Target, the putative gamma-glutamylcyclotransferase MJ1514 from Methanocaldococcus jannaschii: MEYVFVYGSLRKGFWNHEPYLKNSKFIGKGKTKEKYAMYVNIIPYVVENEKISHIVGEVYEVDEKTLKRIDCLEGHPDYYRRKKVSIILDSGKEIEAWLYFYPESCGILVESGDYKDYRG

Starting design, a 67-residue minibinder: SRALRKRLRRLEIEIRHFENMLANVETRIREGASHQAELRRLRKDIRAELRKTRAEARVVKRLVDAS

Computed backbone of the complex, before any changes:
């Protein structure tokens, strides 16, 4: 079992959530402990080397099959590349989870780090 | 050149990614999934992005083939 931190279309209420995560255990809402930058061009991109905001998202516990399906969705490792990062859950608990990074800024900065704030 | 081939490979990866996303979006639209307004906006935006990226890939490929 692995933990995955989702910040875009996989979040609850977005269009990829149900087909990928409806049968996975929801752990909690949270933010990344470290600061990164979220940009949006059609879809969101989190850039590791820019320190703008804590990224807002959700942590799920997934099995290896589900992680592989999400890797295919995200084009890992060729398009997005995942790394383990620390997440501070809304409960205050700290957990390590996989986050899908993109190497370059792409599109419009979402200063808050929350994809829900993007208005394209 | 080496830089041109690296850029072409990058563009091909981007095209594949957006093609997969478009196929998923089109399937969800056909199935009557929730989020129809967002899915239709995504379809339009992805199609535009693919046109642009494919055009750039054709230019870069010609430069690679000429080098």
């Amino acid at each position: 079992m692995e933990y995955v931190f989702v910040y875009g279309s996989l979040r609850k209420g977005f269009w990829n959530h149900e087909p990928y995560l409806k049968n996975s255990k929801f752990i909690g809402k949270g933010k990344t402990k470290e600061k990164y930058a979220m940009y949006v061009n059609i879809i969101p991109y989190v850039v590791e080397n820019e320190k703008i905001s804590h990224i807002v998202g959700e942590v799920y516990e997934v099995d290896e099959k589900t992680l592989k399906r999400i890797d295919c969705l995200e084009g890992h490792p060729d398009y997005y590349r995942r790394k383990k990062v620390s997440i501070i859950l809304d409960s205050g608990k700290e957990i390590e989870a996989w986050l899908y990074f993109y190497p370059e800024s792409c599109g419009i900065l979402v200063e808050s780090g929350d994809y829900k704030d993007y208005r394209g | 050149s080496r830089a041109l081939r690296k850029r072409l490979r990058r563009l091909e990866i981007e095209i594949r990614h957006f093609e997969n996303m478009l196929a998923n979006v089109e399937t969800r639209i056909r199935e009557g999934a929730s989020h129809q307004a967002e899915l239709r906006r995504l379809r339009k935006d992805i199609r535009a992005e693919l046109r642009k990226t494919r055009a750039e890939a054709r230019v870069v490929k010609r430069l690679v083939d000429a080098s």

The site on the target ran from Phe14, Trp15 and Asn16, past the hydrophobic loop residues Ile42 and Ile43, to Glu74, Asp78, Tyr79, Tyr80 and Tyr102. The binder met it with two helices and their connecting loop. All structures and outcomes described here were computed, and none was measured experimentally.

Variant 1 took the starting design as its baseline and changed His17 to Phe in the binder's first helix. The histidine had rested against target Glu74 and Tyr79. The change was expected to enhance affinity and was kept. Phe17 retained those contacts and also reached target Ile43 and Tyr80, suggesting that a larger, nonpolar ring better filled this largely hydrophobic patch.

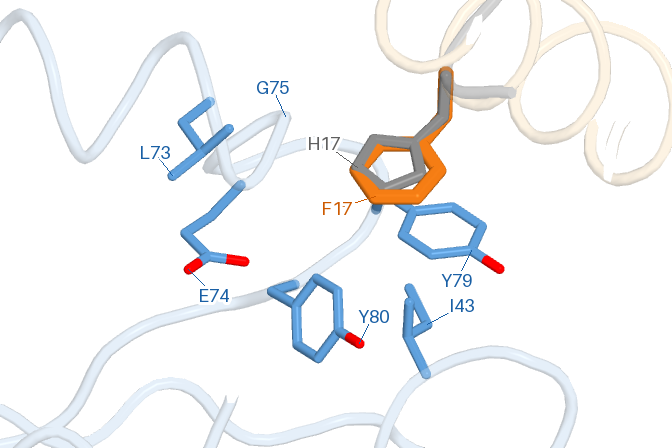
Binder His17 to Phe, with the old side chain gray, the new one orange, and target Ile43, Leu73, Glu74, Gly75, Tyr79 and Tyr80 blue. Only one of the repeated predictions is pictured each time, with dashes for its possible hydrogen bonds; the text goes by what most predictions agree on, which may be fewer bonds.

Variant 2 changed Arg28 to Gln, farther along the first helix. The arginine had hydrogen-bonded to the backbone of target Trp15 and touched target Pro19. This was expected to enhance affinity slightly, and it became the baseline. Gln28 kept the backbone bond, and both it and binder Asn24 now bonded to target Asn16, although binder Met21 and Val25 lost contact with target Trp15. An amide can both donate and accept hydrogen bonds, which probably suited this polar spot.

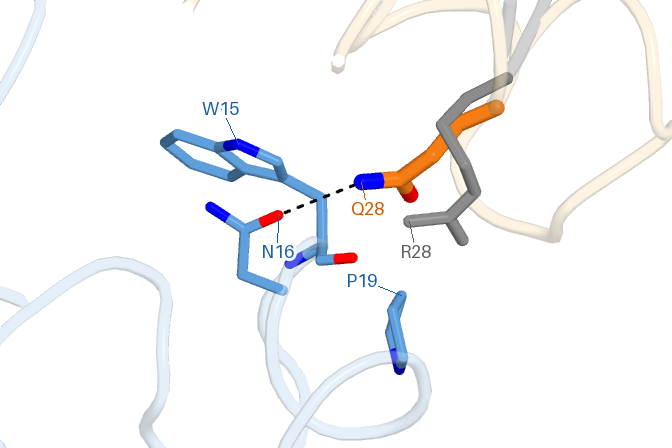
Binder Arg28 to Gln, beside target Trp15, Asn16 and Pro19.

Variant 3 combined Met21 to Phe in the first helix with Asp45 to Leu in the second. The old residues had touched target Ile43 and Ile42, respectively. Together the changes were expected to enhance affinity slightly, and both were carried forward. Phe21 spanned target Trp15, Ile42 and Ile43, while Leu45 stayed on Ile42. A broader ring and the removal of a charge beside a nonpolar side chain could each have helped, but their effects were not separated.

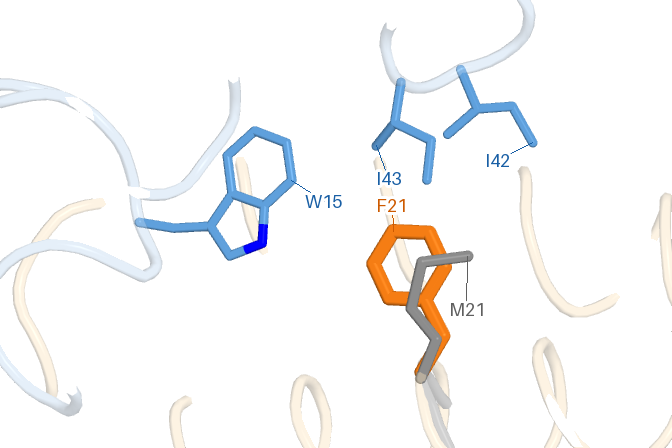
Binder Met21 to Phe, with target Trp15, Ile42 and Ile43.

Variant 4 changed Glu14 to Arg in the first helix, where the glutamate had lain against target Tyr79. Predicted affinity was about the same, so the baseline stood. Arg14 kept that contact and hydrogen-bonded to target Tyr45 and Tyr79, and binder Arg10 formed a salt bridge with target Glu104. These polar interactions may only have repaid the cost of displacing water.

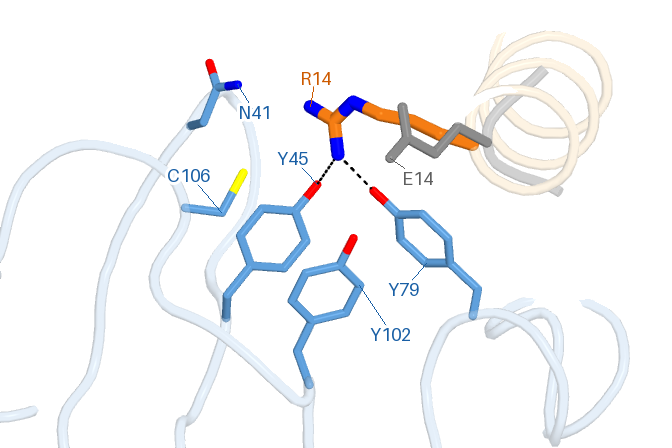
Binder Glu14 to Arg, near target Asn41, Tyr45, Tyr79, Tyr102 and Cys106.

Variant 5 changed binder Phe17 to His, replacing the ring that sat among target Ile43, Glu74, Tyr79 and Tyr80. The reversal was expected to reduce affinity and was dropped. His17 lost Ile43, although binder Glu38 gained contact with target Trp15 and binder Glu49 bonded to target Asn41. This supported the idea that reaching Ile43 with a nonpolar ring mattered.

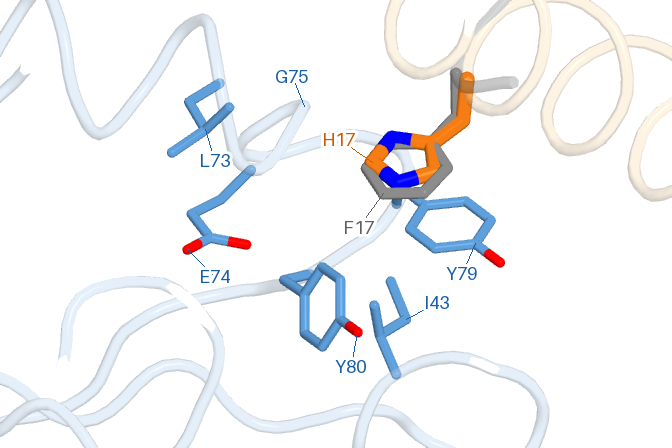
Binder Phe17 to His, among target Ile43, Leu73, Glu74, Gly75, Tyr79 and Tyr80.

Variant 6 changed Phe17 to Leu, within the same cluster of target residues. It was expected to reduce affinity, and Phe17 stayed. The binder shifted, with Leu17 leaving target Ile43 and Glu74, keeping Tyr79 and Tyr80, and meeting Tyr45 and Tyr102. Other contacts rearranged, and binder Phe21 came away from target Trp15. Hydrophobicity alone seemed insufficient without the reach and flat shape of the ring.

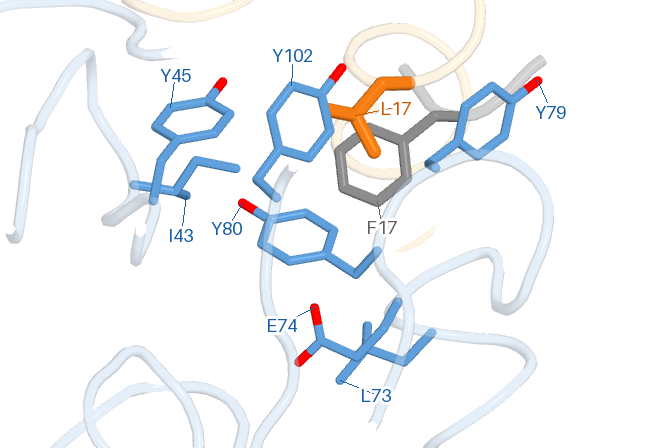
Binder Phe17 to Leu, with target Ile43, Tyr45, Leu73, Glu74, Tyr79, Tyr80 and Tyr102.

Variant 7 changed Arg10 to Trp in the first helix. The arginine had hydrogen-bonded to the backbone of target Asp78. Affinity was expected to remain about level, and the change was not adopted. Trp10 only grazed target Asp78 and Pro103, so the lost bond probably contributed little.

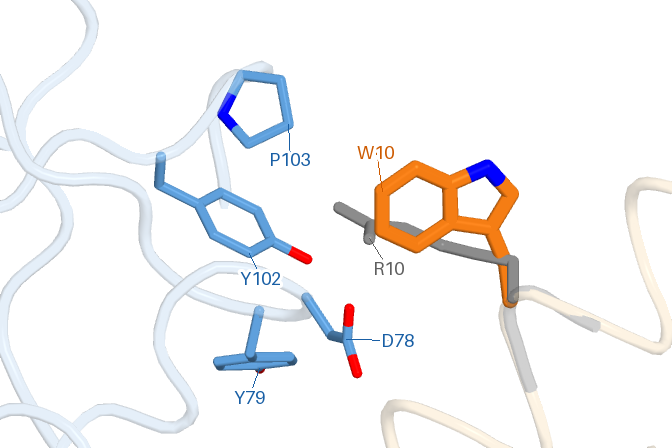
Binder Arg10 to Trp, near target Asp78, Tyr79, Tyr102 and Pro103.

Variant 8 changed binder Glu14 to Leu, at its contact with target Tyr79. Leucine was expected to reduce affinity and was set aside. It still touched Tyr79, but neighboring binder Ile13 no longer did. Since arginine had been tolerated, the position may have preferred a long, flexible side chain with a polar tip to a branched, nonpolar one.

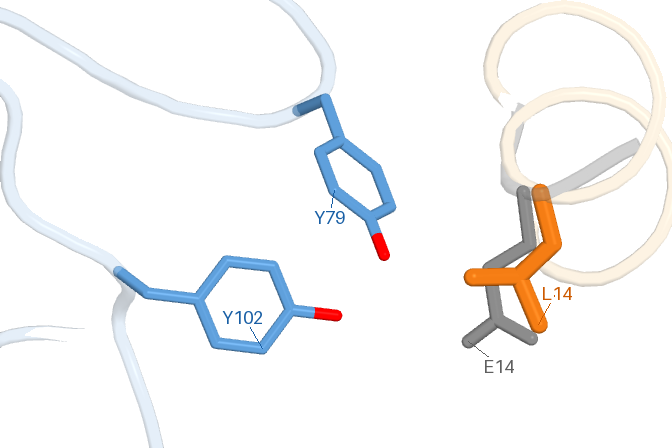
Binder Glu14 to Leu, beside target Tyr79 and Tyr102.

Variant 9 paired His35 to Asn in the binder's loop with Leu45 to Ile. The histidine had covered target Gly13, Phe14 and Trp15, and the leucine had met target Ile42. The pair was expected to reduce affinity slightly and was not kept. Asn35 merely brushed target Phe14 and Trp15, while Ile45 remained on Ile42. Thinner loop packing was a plausible cause, though isoleucine's lower helix preference could also have contributed.

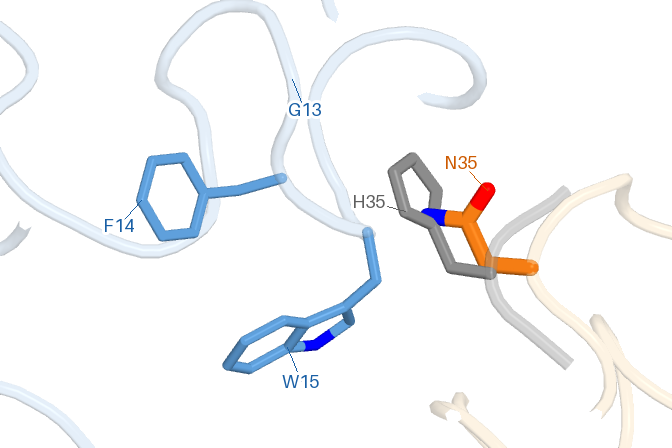
Binder His35 to Asn, with target Gly13, Phe14 and Trp15.

Variant 10 changed Asn24 to Gln and Leu45 to Met, one in each helix. Asn24 had hydrogen-bonded to target Asn16, and Leu45 had touched target Ile42. These changes were expected to reduce affinity, leaving the baseline in place. Gln24 bonded to target Tyr20 instead, and Met45 stayed on Ile42. The longer amide may have fitted poorly beside Asn16, but an effect of methionine could not be excluded.

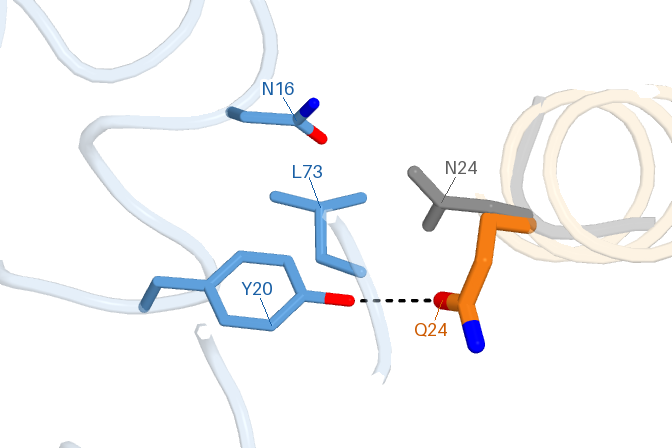
Binder Asn24 to Gln, near target Asn16, Tyr20 and Leu73.

Variant 11 changed Ala23 to Glu, at a first-helix position with no lasting target contact. Predicted affinity hardly moved, and alanine was retained. Glu23 also stayed clear of the target, which probably explained the tolerance. Binder Asn24 switched from target Asn16 to Tyr20 here, so that switch was not necessarily costly in itself.

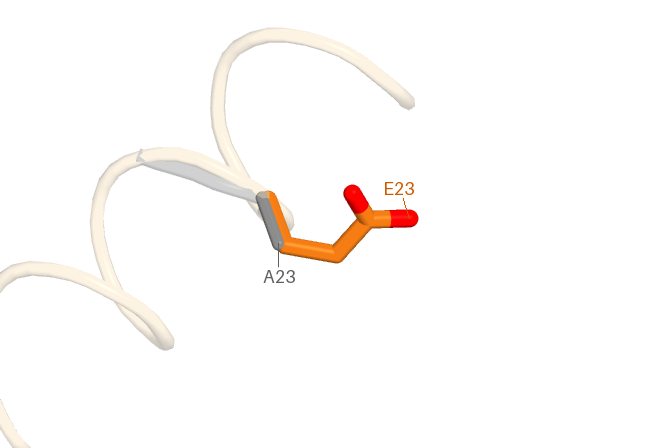
Binder Ala23 to Glu, with no target residue near enough to be drawn.

Variant 12 changed Asn20 to Val and Asn24 to Phe in the first helix. The asparagines had hydrogen-bonded to the backbone of target Cys72 and to target Asn16, respectively. The combination was expected to reduce affinity greatly and was discarded. Val20 had no stable contact, while Phe24 lay against target Trp15, Pro19 and Tyr20. Binder Gln28 also lost its bond to target Asn16, and binder Phe21 left target Ile42. The new packing apparently could not replace the polar network, though neither change could be blamed alone.

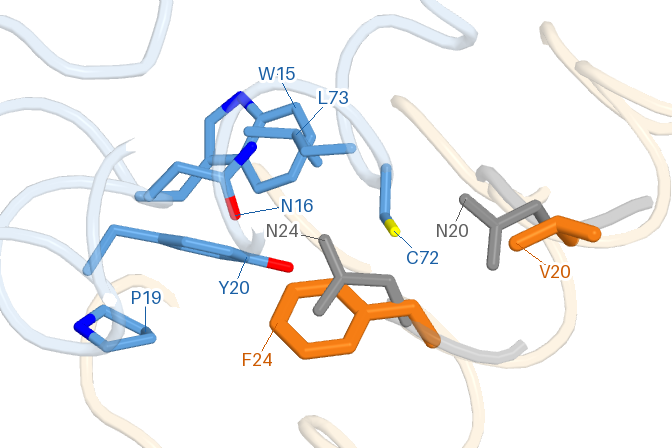
Binder Asn24 to Phe and Asn20 to Val, with target Trp15, Asn16, Pro19, Tyr20, Cys72 and Leu73.

Variant 13 combined Arg10 to Trp with Phe17 to Tyr. Arg10 had bonded to the target's Asp78 backbone, and Phe17 had touched target Ile43, Glu74, Tyr79 and Tyr80. No appreciable change in affinity was expected, and the baseline held. Trp10 rested on target Tyr79 and Tyr102, and Tyr17 preserved the phenylalanine's contacts. As Trp10 alone had been neutral, the added hydroxyl appeared to be tolerated.

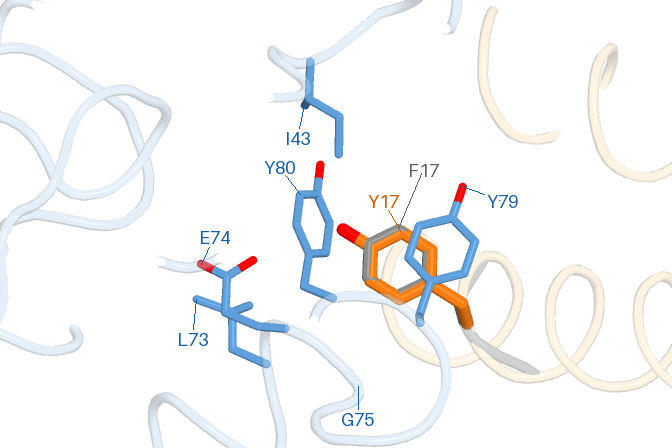
Binder Phe17 to Tyr, among target Ile43, Leu73, Glu74, Gly75, Tyr79 and Tyr80.

Variant 14 joined Glu14 to Arg with Ser34 to Lys in the binder's loop. Glu14 had leaned on target Tyr79, while Ser34 had scarcely reached target Glu18. Affinity was expected to stay much the same, and neither change was kept. Arg14 touched and hydrogen-bonded to Tyr79, and Lys34 formed a salt bridge with Glu18. Competition from water may again have limited the value of such pairs.

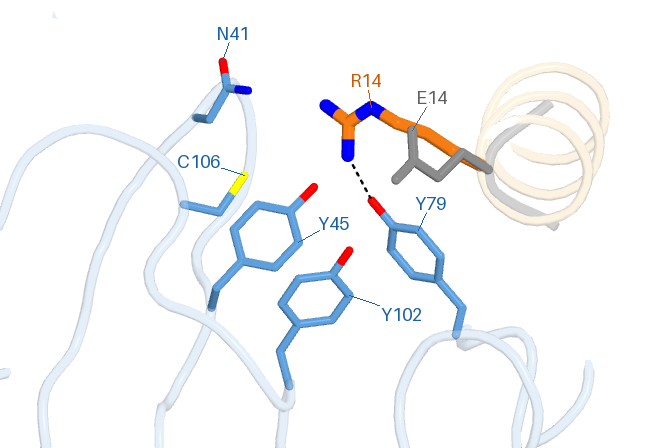
Binder Glu14 to Arg, with target Asn41, Tyr45, Tyr79, Tyr102 and Cys106.

Variant 15 changed Ile13 to Tyr in the first helix, where isoleucine had contacted target Asp78 and Tyr79. This was expected to reduce affinity slightly, so Ile13 remained. Tyr13 kept only Asp78, although binder Arg16 gained a salt bridge to that residue. The bulkier ring presumably fitted less well against Tyr79.

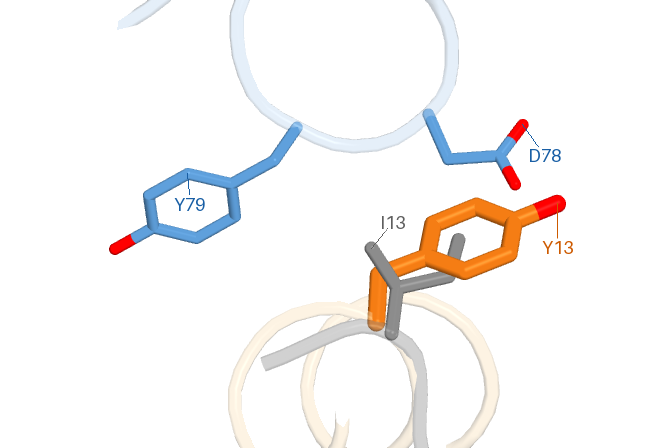
Binder Ile13 to Tyr, beside target Asp78 and Tyr79.

Variant 16 changed Ile13 to Asn and Leu45 to Tyr. Ile13 had touched target Asp78 and Tyr79, and Leu45 target Ile42. Expected to reduce affinity, the pair was dropped. Asn13 kept Asp78 but lost Tyr79, while Tyr45 still met Ile42. The missing Tyr79 contact again offered an explanation, though the larger residue at position 45 may have shared responsibility.

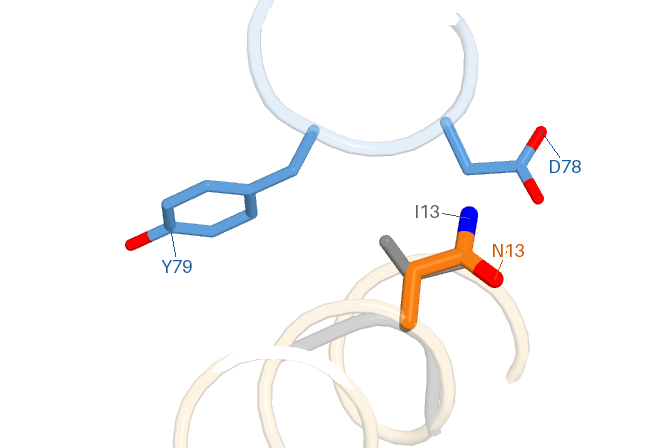
Binder Ile13 to Asn, near target Asp78 and Tyr79.

Variant 17 changed binder Arg10 to Val, at the hydrogen bond to the target's Asp78 backbone. Predicted affinity was essentially unchanged, and the baseline stayed. Val10 made no persistent target contact, reinforcing the inference that this position carried little of the interface.

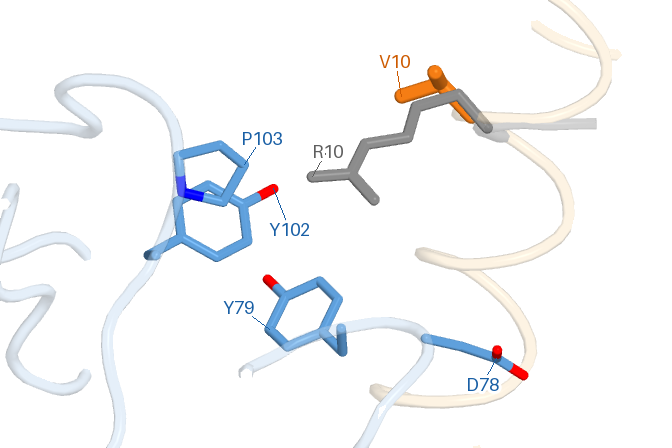
Binder Arg10 to Val, with target Asp78, Tyr79, Tyr102 and Pro103.

The best design overall was variant 3: SRALRKRLRRLEIEIRFFENFLANVETQIREGASHQAELRRLRKLIRAELRKTRAEARVVKRLVDAS

It carried His17 to Phe, Met21 to Phe, Arg28 to Gln and Asp45 to Leu. Together these were expected to enhance affinity greatly over the starting design, and the interface was predicted with confidence.

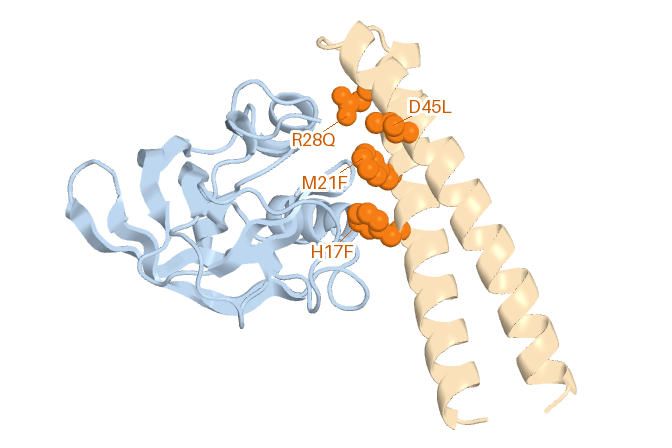
The whole final complex, with the target pale blue, the binder pale orange, and side chains that differ from the start as orange spheres.

The predictions favored a binder with an aromatic center next to a row of hydrogen-bonding amides. Binder position 17 gave the clearest evidence: Phe, and apparently Tyr, linked target Ile43 with Glu74, Tyr79 and Tyr80, whereas His and Leu fell short. Binder Phe21 and Leu45, favored as a pair, put nonpolar surface against target Trp15, Ile42 and Ile43. Gln was modestly preferred to Arg at binder position 28, bonding to target Asn16 and the Trp15 backbone. Binder Asn20 and Asn24 reached the target's Cys72 backbone and Asn16, and replacing both with hydrophobic residues was the change most clearly to be avoided.

Around this center, the predictions favored Ile at binder position 13 and Glu or Arg, rather than Leu, at 14, both positions lying against target Tyr79. Less certainly, they favored binder His35 over target Gly13, Phe14 and Trp15. Binder Leu39 and Leu42 on target Trp15, and binder Glu49 on target Ile42, completed the interface but were never varied. Binder positions 10, 23 and apparently 34 tolerated the changes tried, and extra peripheral salt bridges brought no predicted gain in affinity.